# Nanobody variants against an AbiEi antitoxin domain

The target is the AbiEi antitoxin C-terminal domain-containing protein from Candidatus Dojkabacteria.

Target sequence: MKYIDIQNNLRNLGVFTLNDIRMLDPDFREPALNDWLNNGWIKRIRRFWYADSSFNPEGYDYFFIANKIYSPSYISLESALSHYGFIPETTLQITSVSTRKTNLFDTQFGVFSYQSIKNNLYFGYEVIENNDRPFTLATPEKAILDYLYLHSEITGIEDLKGLRFNREIINSVVGKEKFNTYLNQFDNLELNNRYNILQEYLNA

Starting nanobody, numbered sequentially along the chain: EVQLVESGGGLVQAGESLRLSCAASGSVSSSFVPGWYRQPPGKQREGVAAIITEDIIWYAESVKGRFAISKANAKNTVYLQMNSLRPEDTAVYYCKVMQAPFGYWGQGTQVTVSS

Co-folded model of the target and the binder:
């Protein structure tokens, strides 16, 4: 089967693997993948992940890519904080949480980073509609809590200044019922200490 | 690329109402996070309202109870209903749409409230 025969199906996936190709052409031979790359018909995102050469991610397509190329994962940390308006927009990298090992991919579509979290802390996320390219994103409450939990360098108010929190917007979430429910589910002393530091920062 | 066009501004008397609209076009997801900001004369731009999630809507204290933000996903349009307007509400009003990792701003619409 020639690339042109399956190109539209692969374009509809956005990003794809060798296994995705084989679901369309069960007899597909891996050396042809190298021919497609050399011809410029597809491009490599990272090891084992490809896109059609016309693929041009926009907006939330970057979150979709992040979820696909290192799974299971959900968007959290700075990327989620920026999404909700708690901090200014950031374009340095797309930040995620995963139950897999901490990792980072520097790709032609940007930098994608993943912080490891324990299986019992892998909660508080939702699937978000984005046409045919949905993504998984931490809730506002969980994005804040994941950040505090994973940033052990936070030992005082000074360590929070660089994020430029929108104090009014973040205060609409912090300390509310859902936030406190998630905080209690972490059951973690260091997180509670960093939450106290955040509260001091927001009230100063 | 997302483009935002605000409309509905103008000159009104204190106590009257206005409805601002912000039409989003281009590569717009129905999941964008909308907000309204304003810049009063001689002051810094300040937040007015935001739809953080379907369940979490934020308002600045100065407008709570008078202003209402809403979103019509079928039209990719954000509204700000402004009731009981006061002279201190006079500002250029900006629509902001967060479609992370990017934020987009409109060019602004003037609202002037005379006493």
């Amino acid at each position: 089967m020639k690339y042109i025969d399956i190109q539209n199906n692969l374009r509809n996936l956005g990003v794809f693997t060798l296994n995705d190709i084989r679901m369309l052409d069960p007899d597909f031979r891996e050396p042809a993948l190298n021919d497609w790359l050399n011809n410029g018909w597809i491009k490599r995102i990272r090891r084992f992940w490809y896109a059609d050469s016309s693929f041009n991610p926009e907006g939330y397509d970057y979150f979709f890519i992040a979820n696909k190329i290192y799974s299971p994962s959900y968007i959290s940390l700075e990327s989620a904080l920026s999404h909700y308006g708690f901090i200014p927009e950031t374009t340095l990298q797309i930040t995620s949480v995963s139950t897999r090992k901490t990792n980072l991919f520097d790709t032609q579509f940007g930098v994608f980073s993943y912080q490891s979290i324990k299986n019992n802390l892998y909660f508080g996320y939702e699937v978000i509609e984005n046409n045919d390219r949905p993504f998984t994103l931490a809730t506002p409450e969980k994005a804040i809590l994941d950040y505090l939990y994973l940033h052990s360098e936070i030992t005082g108010i000074e360590d929070l200044k660089g994020l430029r929190f929108n104090r009014e917007i973040i205060n609409s979430v912090v300390g509310k019922e859902k936030f406190n429910t998630y905080l209690n589910q972490f059951d973690n002393l260091e997180l509670n200490n960093r939450y106290n530091i955040l509260q001091e920062y927001l009230n100063a | 690329e997302v483009q935002l066009v605000e409309s509905g501004g103008g000159l009104v008397q204190a106590g009257e109402s206005l409805r601002l609209s912000c039409a989003a076009s281009g590569s717009v997801s129905s999941s964008f996070v909308p907000g309204w900001y304003r810049q009063p004369p001689g002051k810094q731009r300040e937040g007015v309202a935001a739809i953080i999630t379907e369940d979490i809507i934020w308002y600045a204290e100065s407008v709570k109870g008078r202003f209402a933000i809403s979103k019509a996903n079928a039209k990719n349009t954000v509204y700000l209903q402004m009731n009981s307007l006061r002279p201190e509400d006079t500002a250029v009003y900006y629509c902001k749409v967060m479609q992370a990792p990017f934020g987009y701003w409109g060019q602004g619409t003037q609202v002037t409230v005379s006493s």

All structures and outcomes here are computed predictions; no binding was measured.

1. The first mutant carries Ser31Asn and Phe32Met in the binder's CDR1. Ser31 hydrogen-bonds through its backbone to target Tyr60 and also bonds to the Glu129 backbone, while Phe32 only grazes Tyr60. The mutant ranks better and becomes the parent, the design that subsequent changes build on and are compared with. Asn31 keeps those bonds and adds packing against Tyr60, while Met32 stays peripheral. The extra packing may help, but neither change is tested alone.

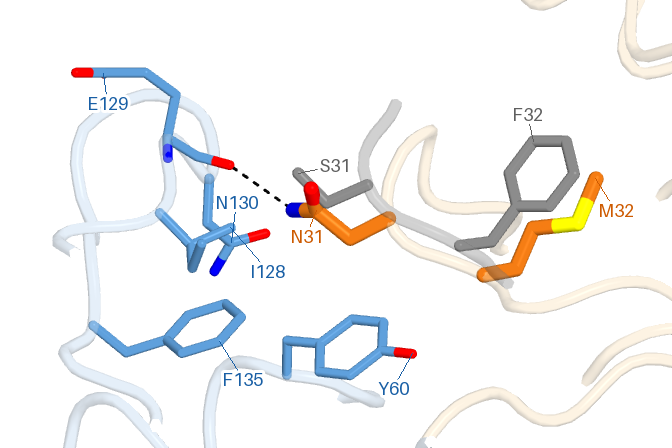
Ser31Asn and Phe32Met near target Tyr60 and Glu129, with old side chains gray, new ones orange and target residues blue. Each close-up shows one of several predicted models, with close polar atoms joined by dashes; the text follows the consensus of the predictions, so the two can differ.

2. Val33Pro is paired with Pro101Leu. Val33 rests on target His83, and Pro101, in CDR3, brushes Tyr62, Ile94 and their neighbors. Predicted binding is weaker. Pro33 still meets His83 and Leu101 reaches Ile94, but binder Gly103 loses its backbone hydrogen bond to target Glu89. Moving prolines could reshape either loop.

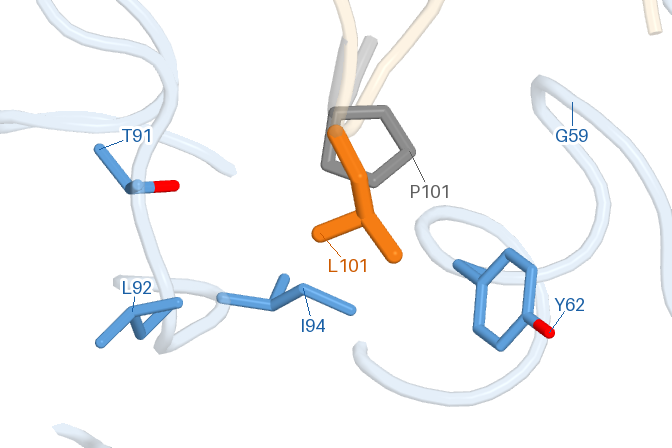
Pro101Leu beside target Tyr62, Leu92 and Ile94.

3. Next come Asn31Arg and Thr53Val. Asn31 bonds to target Tyr60 and Glu129, and Thr53, in CDR2, lies against Tyr84 and Pro140. This mutant ranks far worse. Val53 preserves the threonine's contacts, whereas Arg31 gives up the hydrogen bonds and lies against target Ile128. That makes the long arginine the likelier cause.

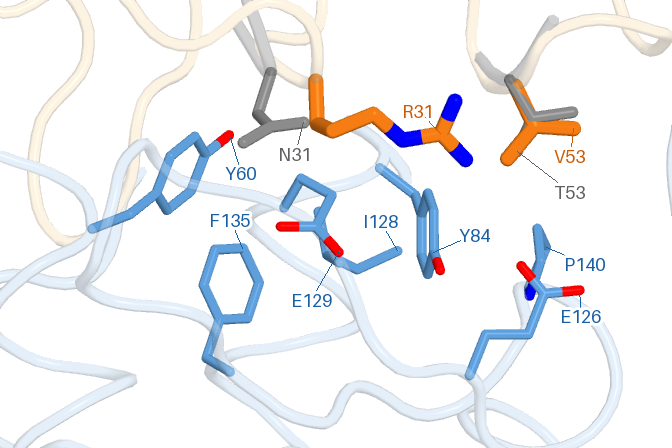
Asn31Arg and Thr53Val among target Tyr60, Tyr84, Ile128, Glu129 and Pro140.

4. Pro101Ile alone replaces the proline that skims target Tyr62 and Ile94. The change is predicted to be advantageous, and this mutant is now the parent. Ile101 nestles among target Phe63, Ser79, Leu92 and Ile94, and binder Ala100 gains a backbone hydrogen bond to target His83, though binder Met98 loses its bond to Tyr60. The branched side chain seems to fill a largely hydrophobic pocket that proline left open.

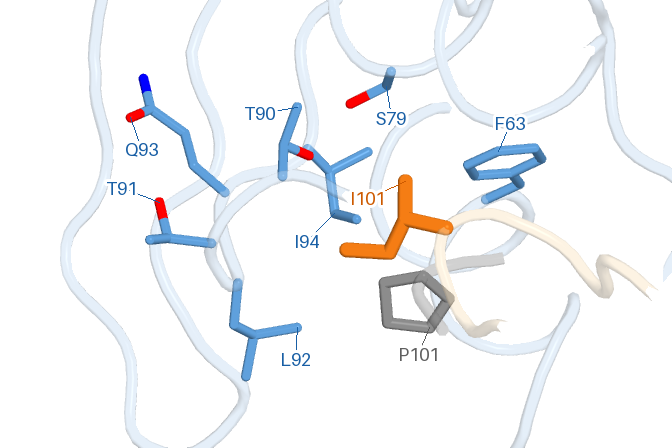
Pro101Ile with target Phe63, Ser79, Leu92 and Ile94.

5. Ser27Tyr is combined with Ala100Val. Ser27 hydrogen-bonds to target Glu58, while Ala100 sits against Gly59, Tyr60 and Phe63 and bonds to His83. By the model, the mutant is less likely to bind. Tyr27 trades its hydrogen bond for packing on Glu58 and Gly59. The Val100 backbone bonds to Tyr60 instead of His83, and binder Phe102 leaves target Gly59 and Tyr62. Either the lost bond at 27 or a shifted CDR3 could be responsible.

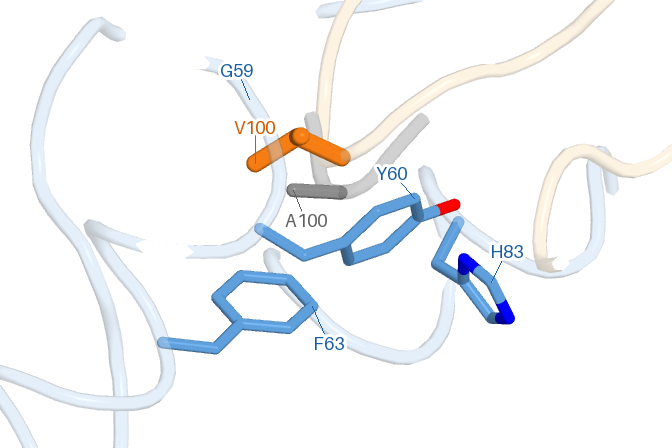
Ala100Val amid target Gly59, Tyr60, Phe63 and His83.

6. Ile56Thr alters a CDR2 residue that leans on target Pro140 and Val173. The ranking is about the same, and the parent stays. Thr56 makes only glancing contact with Ser172 and Val173, so the isoleucine's packing apparently contributes little.

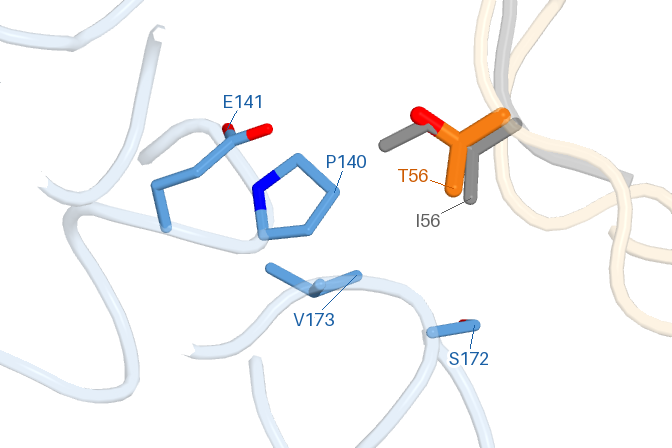
Ile56Thr near target Pro140, Ser172 and Val173.

7. Ser27Thr adds a methyl group to the residue that bonds to target Glu58. It is predicted to be tolerated, with no clear gain, and is not carried forward. Thr27 makes the same bond, as one would expect of another small hydroxyl side chain.

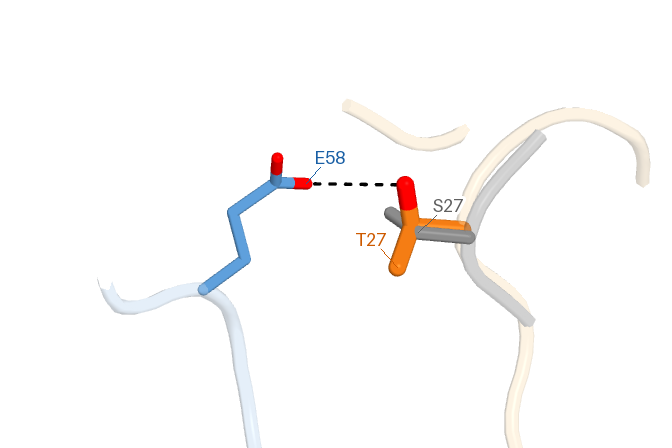
Ser27Thr beside target Glu58.

8. Ser27Tyr returns, with Ile52Phe. Ser27 bonds to target Glu58, and Ile52 fits among Tyr84, Phe86, Pro140 and Ile169. Predicted binding is much weaker. Tyr27 again loses the hydrogen bond, and Phe52 retains Tyr84 and Ile169 but loses Phe86 and Pro140. Since mutant 5 also carries Tyr27 and suffers less, I suspect the rigid ring fits this hydrophobic patch poorly.

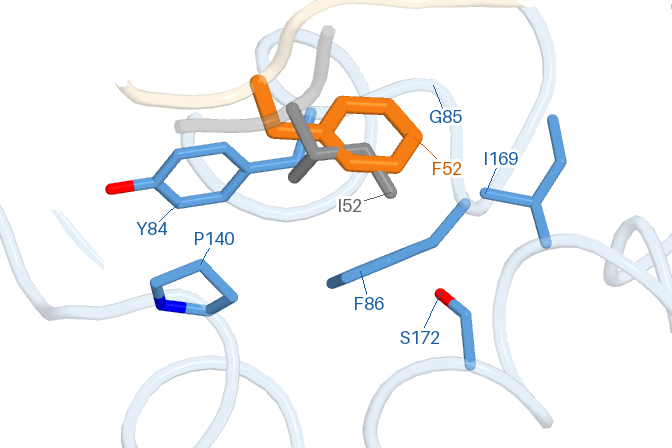
Ile52Phe with target Tyr84, Phe86, Pro140 and Ile169.

9. Ala100Val now appears alone, enlarging the residue that touches target Gly59, Tyr60 and Phe63 and bonds to His83. It ranks worse. As in mutant 5, the backbone bond switches to Tyr60, and binder Phe102 comes away from target Gly59 and Tyr62. Valine is thus unfavorable even without Tyr27, probably because its bulk displaces the loop.

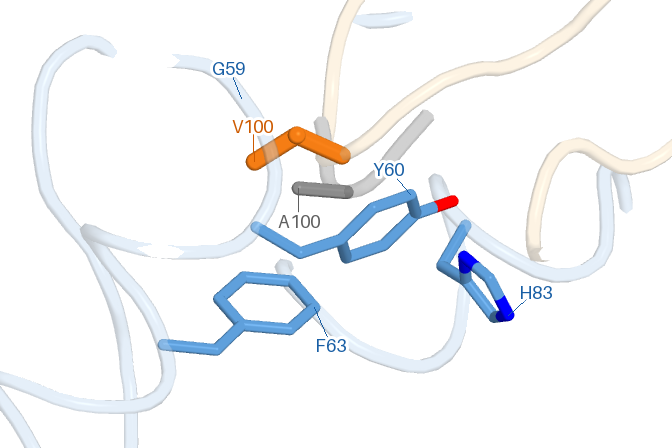
Ala100Val on its own, with target Gly59, Tyr60, Phe63 and His83.

10. Gly103Arg and Tyr104Trp change the end of CDR3. The Gly103 backbone bonds to target Glu89, which Tyr104 only brushes. The pair is predicted to be severely damaging. Arg103 finds new hydrogen bonds to target Ser82 and Ile87 and packs against Thr90, but the Glu89 bond disappears, as does binder Met98's contact with Glu89. Trp104 has no lasting contact. Glycine may permit a backbone shape the loop needs, though the tryptophan could also contribute.

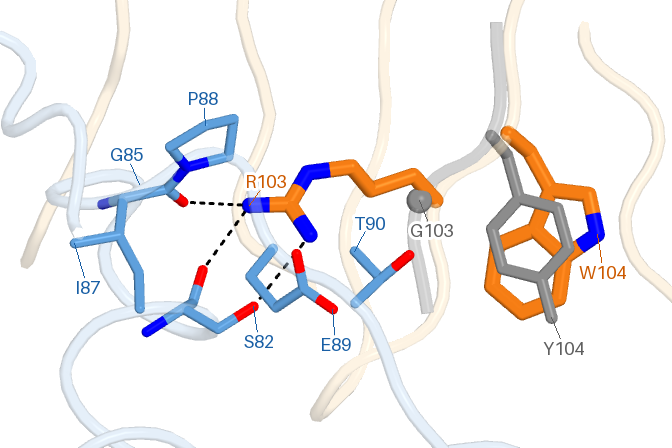
Gly103Arg and Tyr104Trp near target Ser82, Ile87, Glu89 and Thr90.

11. Val33Leu comes with Phe102Leu. Val33 touches target His83, and Phe102 lies across Gly59, Tyr62 and Leu92. The model finds this mutant about as likely to bind as the parent, which is retained. Leu33 adds contact with Tyr84, while Leu102 loses the ring's packing and just grazes Glu89. A gain may offset a loss, or both may matter little.

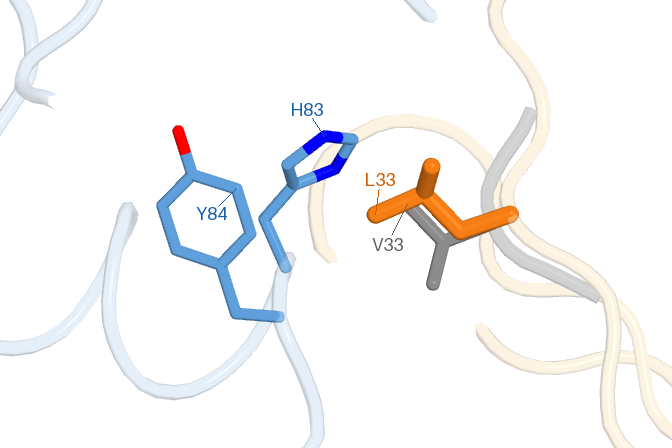
Val33Leu against target His83 and Tyr84.

12. Ile101Lys changes the residue seated among target Phe63, Ser79, Leu92 and Ile94. Predicted binding weakens. Lys101 touches Tyr62 and Ile94 but leaves the rest of the pocket, and binder Ala100 loses its bond to target His83. A charged, flexible side chain is probably a poor match for this mostly nonpolar site.

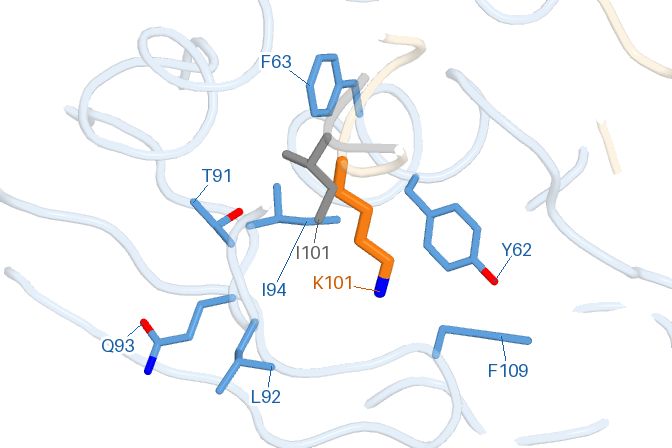
Ile101Lys near target Tyr62, Phe63, Leu92 and Ile94.

13. In Ser29Asn with Ile56Met, the original serine rests on target Tyr60 and the isoleucine on Pro140 and Val173. The ranking hardly moves, so neither change is kept. Both new residues preserve those contacts, and Asn29 adds a hydrogen bond to target Asn130, while binder Ile52 loses touch with target Ile169. The new bond brings no evident benefit, and position 56 again looks permissive.

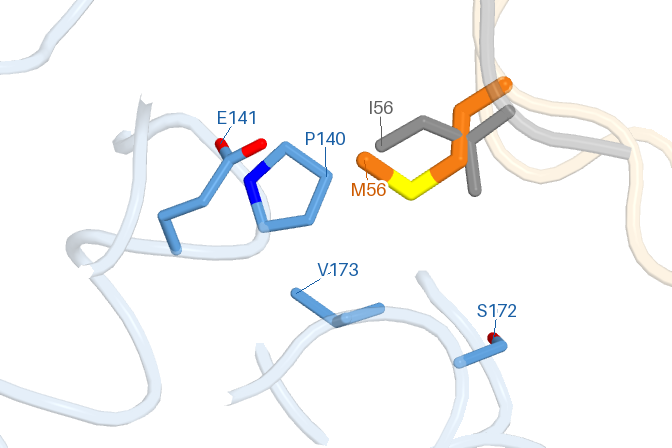
Ile56Met beside target Pro140 and Val173.

14. Ser27Trp is joined by Lys96Glu. Ser27 bonds to target Glu58, and Lys96 lies just within reach of Glu89. The mutant ranks worse. Trp27 abandons Glu58 and only skims Asn130 and Asn131, Glu96 makes no stable contact, and binder Met98 parts from target Glu89. The missing hydrogen bond, repulsion between Glu96 and Glu89, or both could explain it.

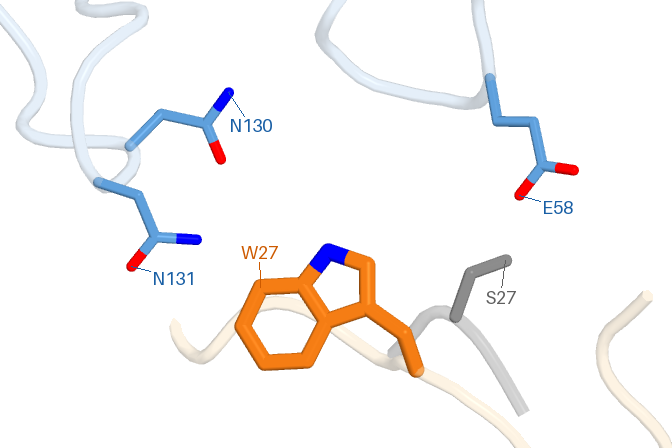
Ser27Trp near target Glu58, Asn130 and Asn131.

15. Asn31Tyr is paired with Ala100Lys. Asn31 bonds to target Tyr60 and Glu129 and touches Ile128, while Ala100 sits against Gly59, Tyr60 and Phe63 and bonds to His83. By the model, this mutant is far less likely to bind. It cannot be placed reliably on the target, so contacts offer no explanation. Crowding is plausible, since both changes add bulk near Tyr60.

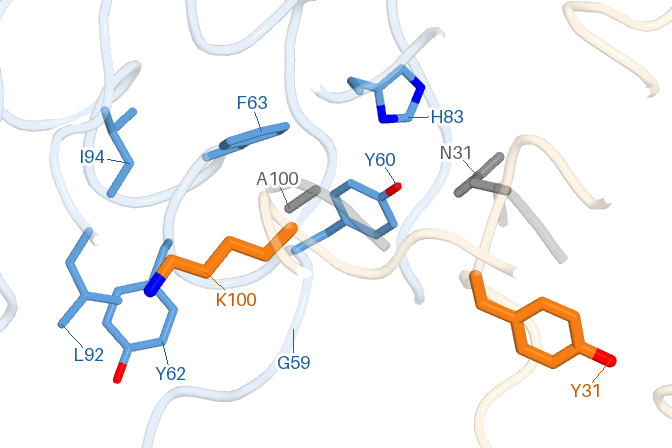
Asn31Tyr and Ala100Lys with target Tyr60, Phe63 and His83.

The best design overall is mutant 4, carrying Ser31Asn, Phe32Met and Pro101Ile. It ranks far better than the starting nanobody, and its interface is predicted with confidence.

Final sequence: EVQLVESGGGLVQAGESLRLSCAASGSVSSNMVPGWYRQPPGKQREGVAAIITEDIIWYAESVKGRFAISKANAKNTVYLQMNSLRPEDTAVYYCKVMQAIFGYWGQGTQVTVSS

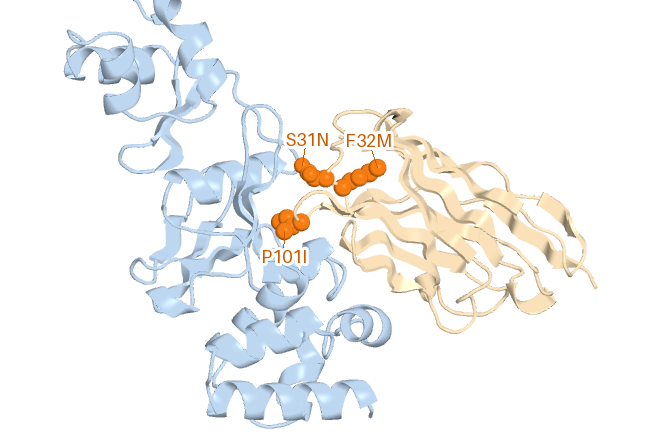
The final complex, with the target pale blue, the binder pale orange and side chains that differ from the start as orange spheres.

Against this target, the predictions favor a CDR3 with isoleucine at 101, filling the pocket lined by target Phe63, Leu92 and Ile94, and a small alanine at 100. These are the best-supported preferences, because single changes test them. Paired changes suggest keeping binder Gly103 for its backbone bond to target Glu89, Asn31 for its bonds to target Tyr60 and Glu129, and aliphatic Ile52 against target Tyr84, Phe86, Pro140 and Ile169. Binder position 27 accepts serine or threonine, whose hydroxyl suits target Glu58, and position 56 is forgiving. Binder Met98 and Trp58 also sit in the interface, against target His83 and Ile169 respectively, but are never varied.

The predictions argue against charge at 101 and extra bulk at 100 and, less directly, against large residues at 31 and 103 or aromatic rings at 27 and 52. They favor filling the hydrophobic pocket while preserving the hydrogen bonds from binder residues 31, 100 and 103.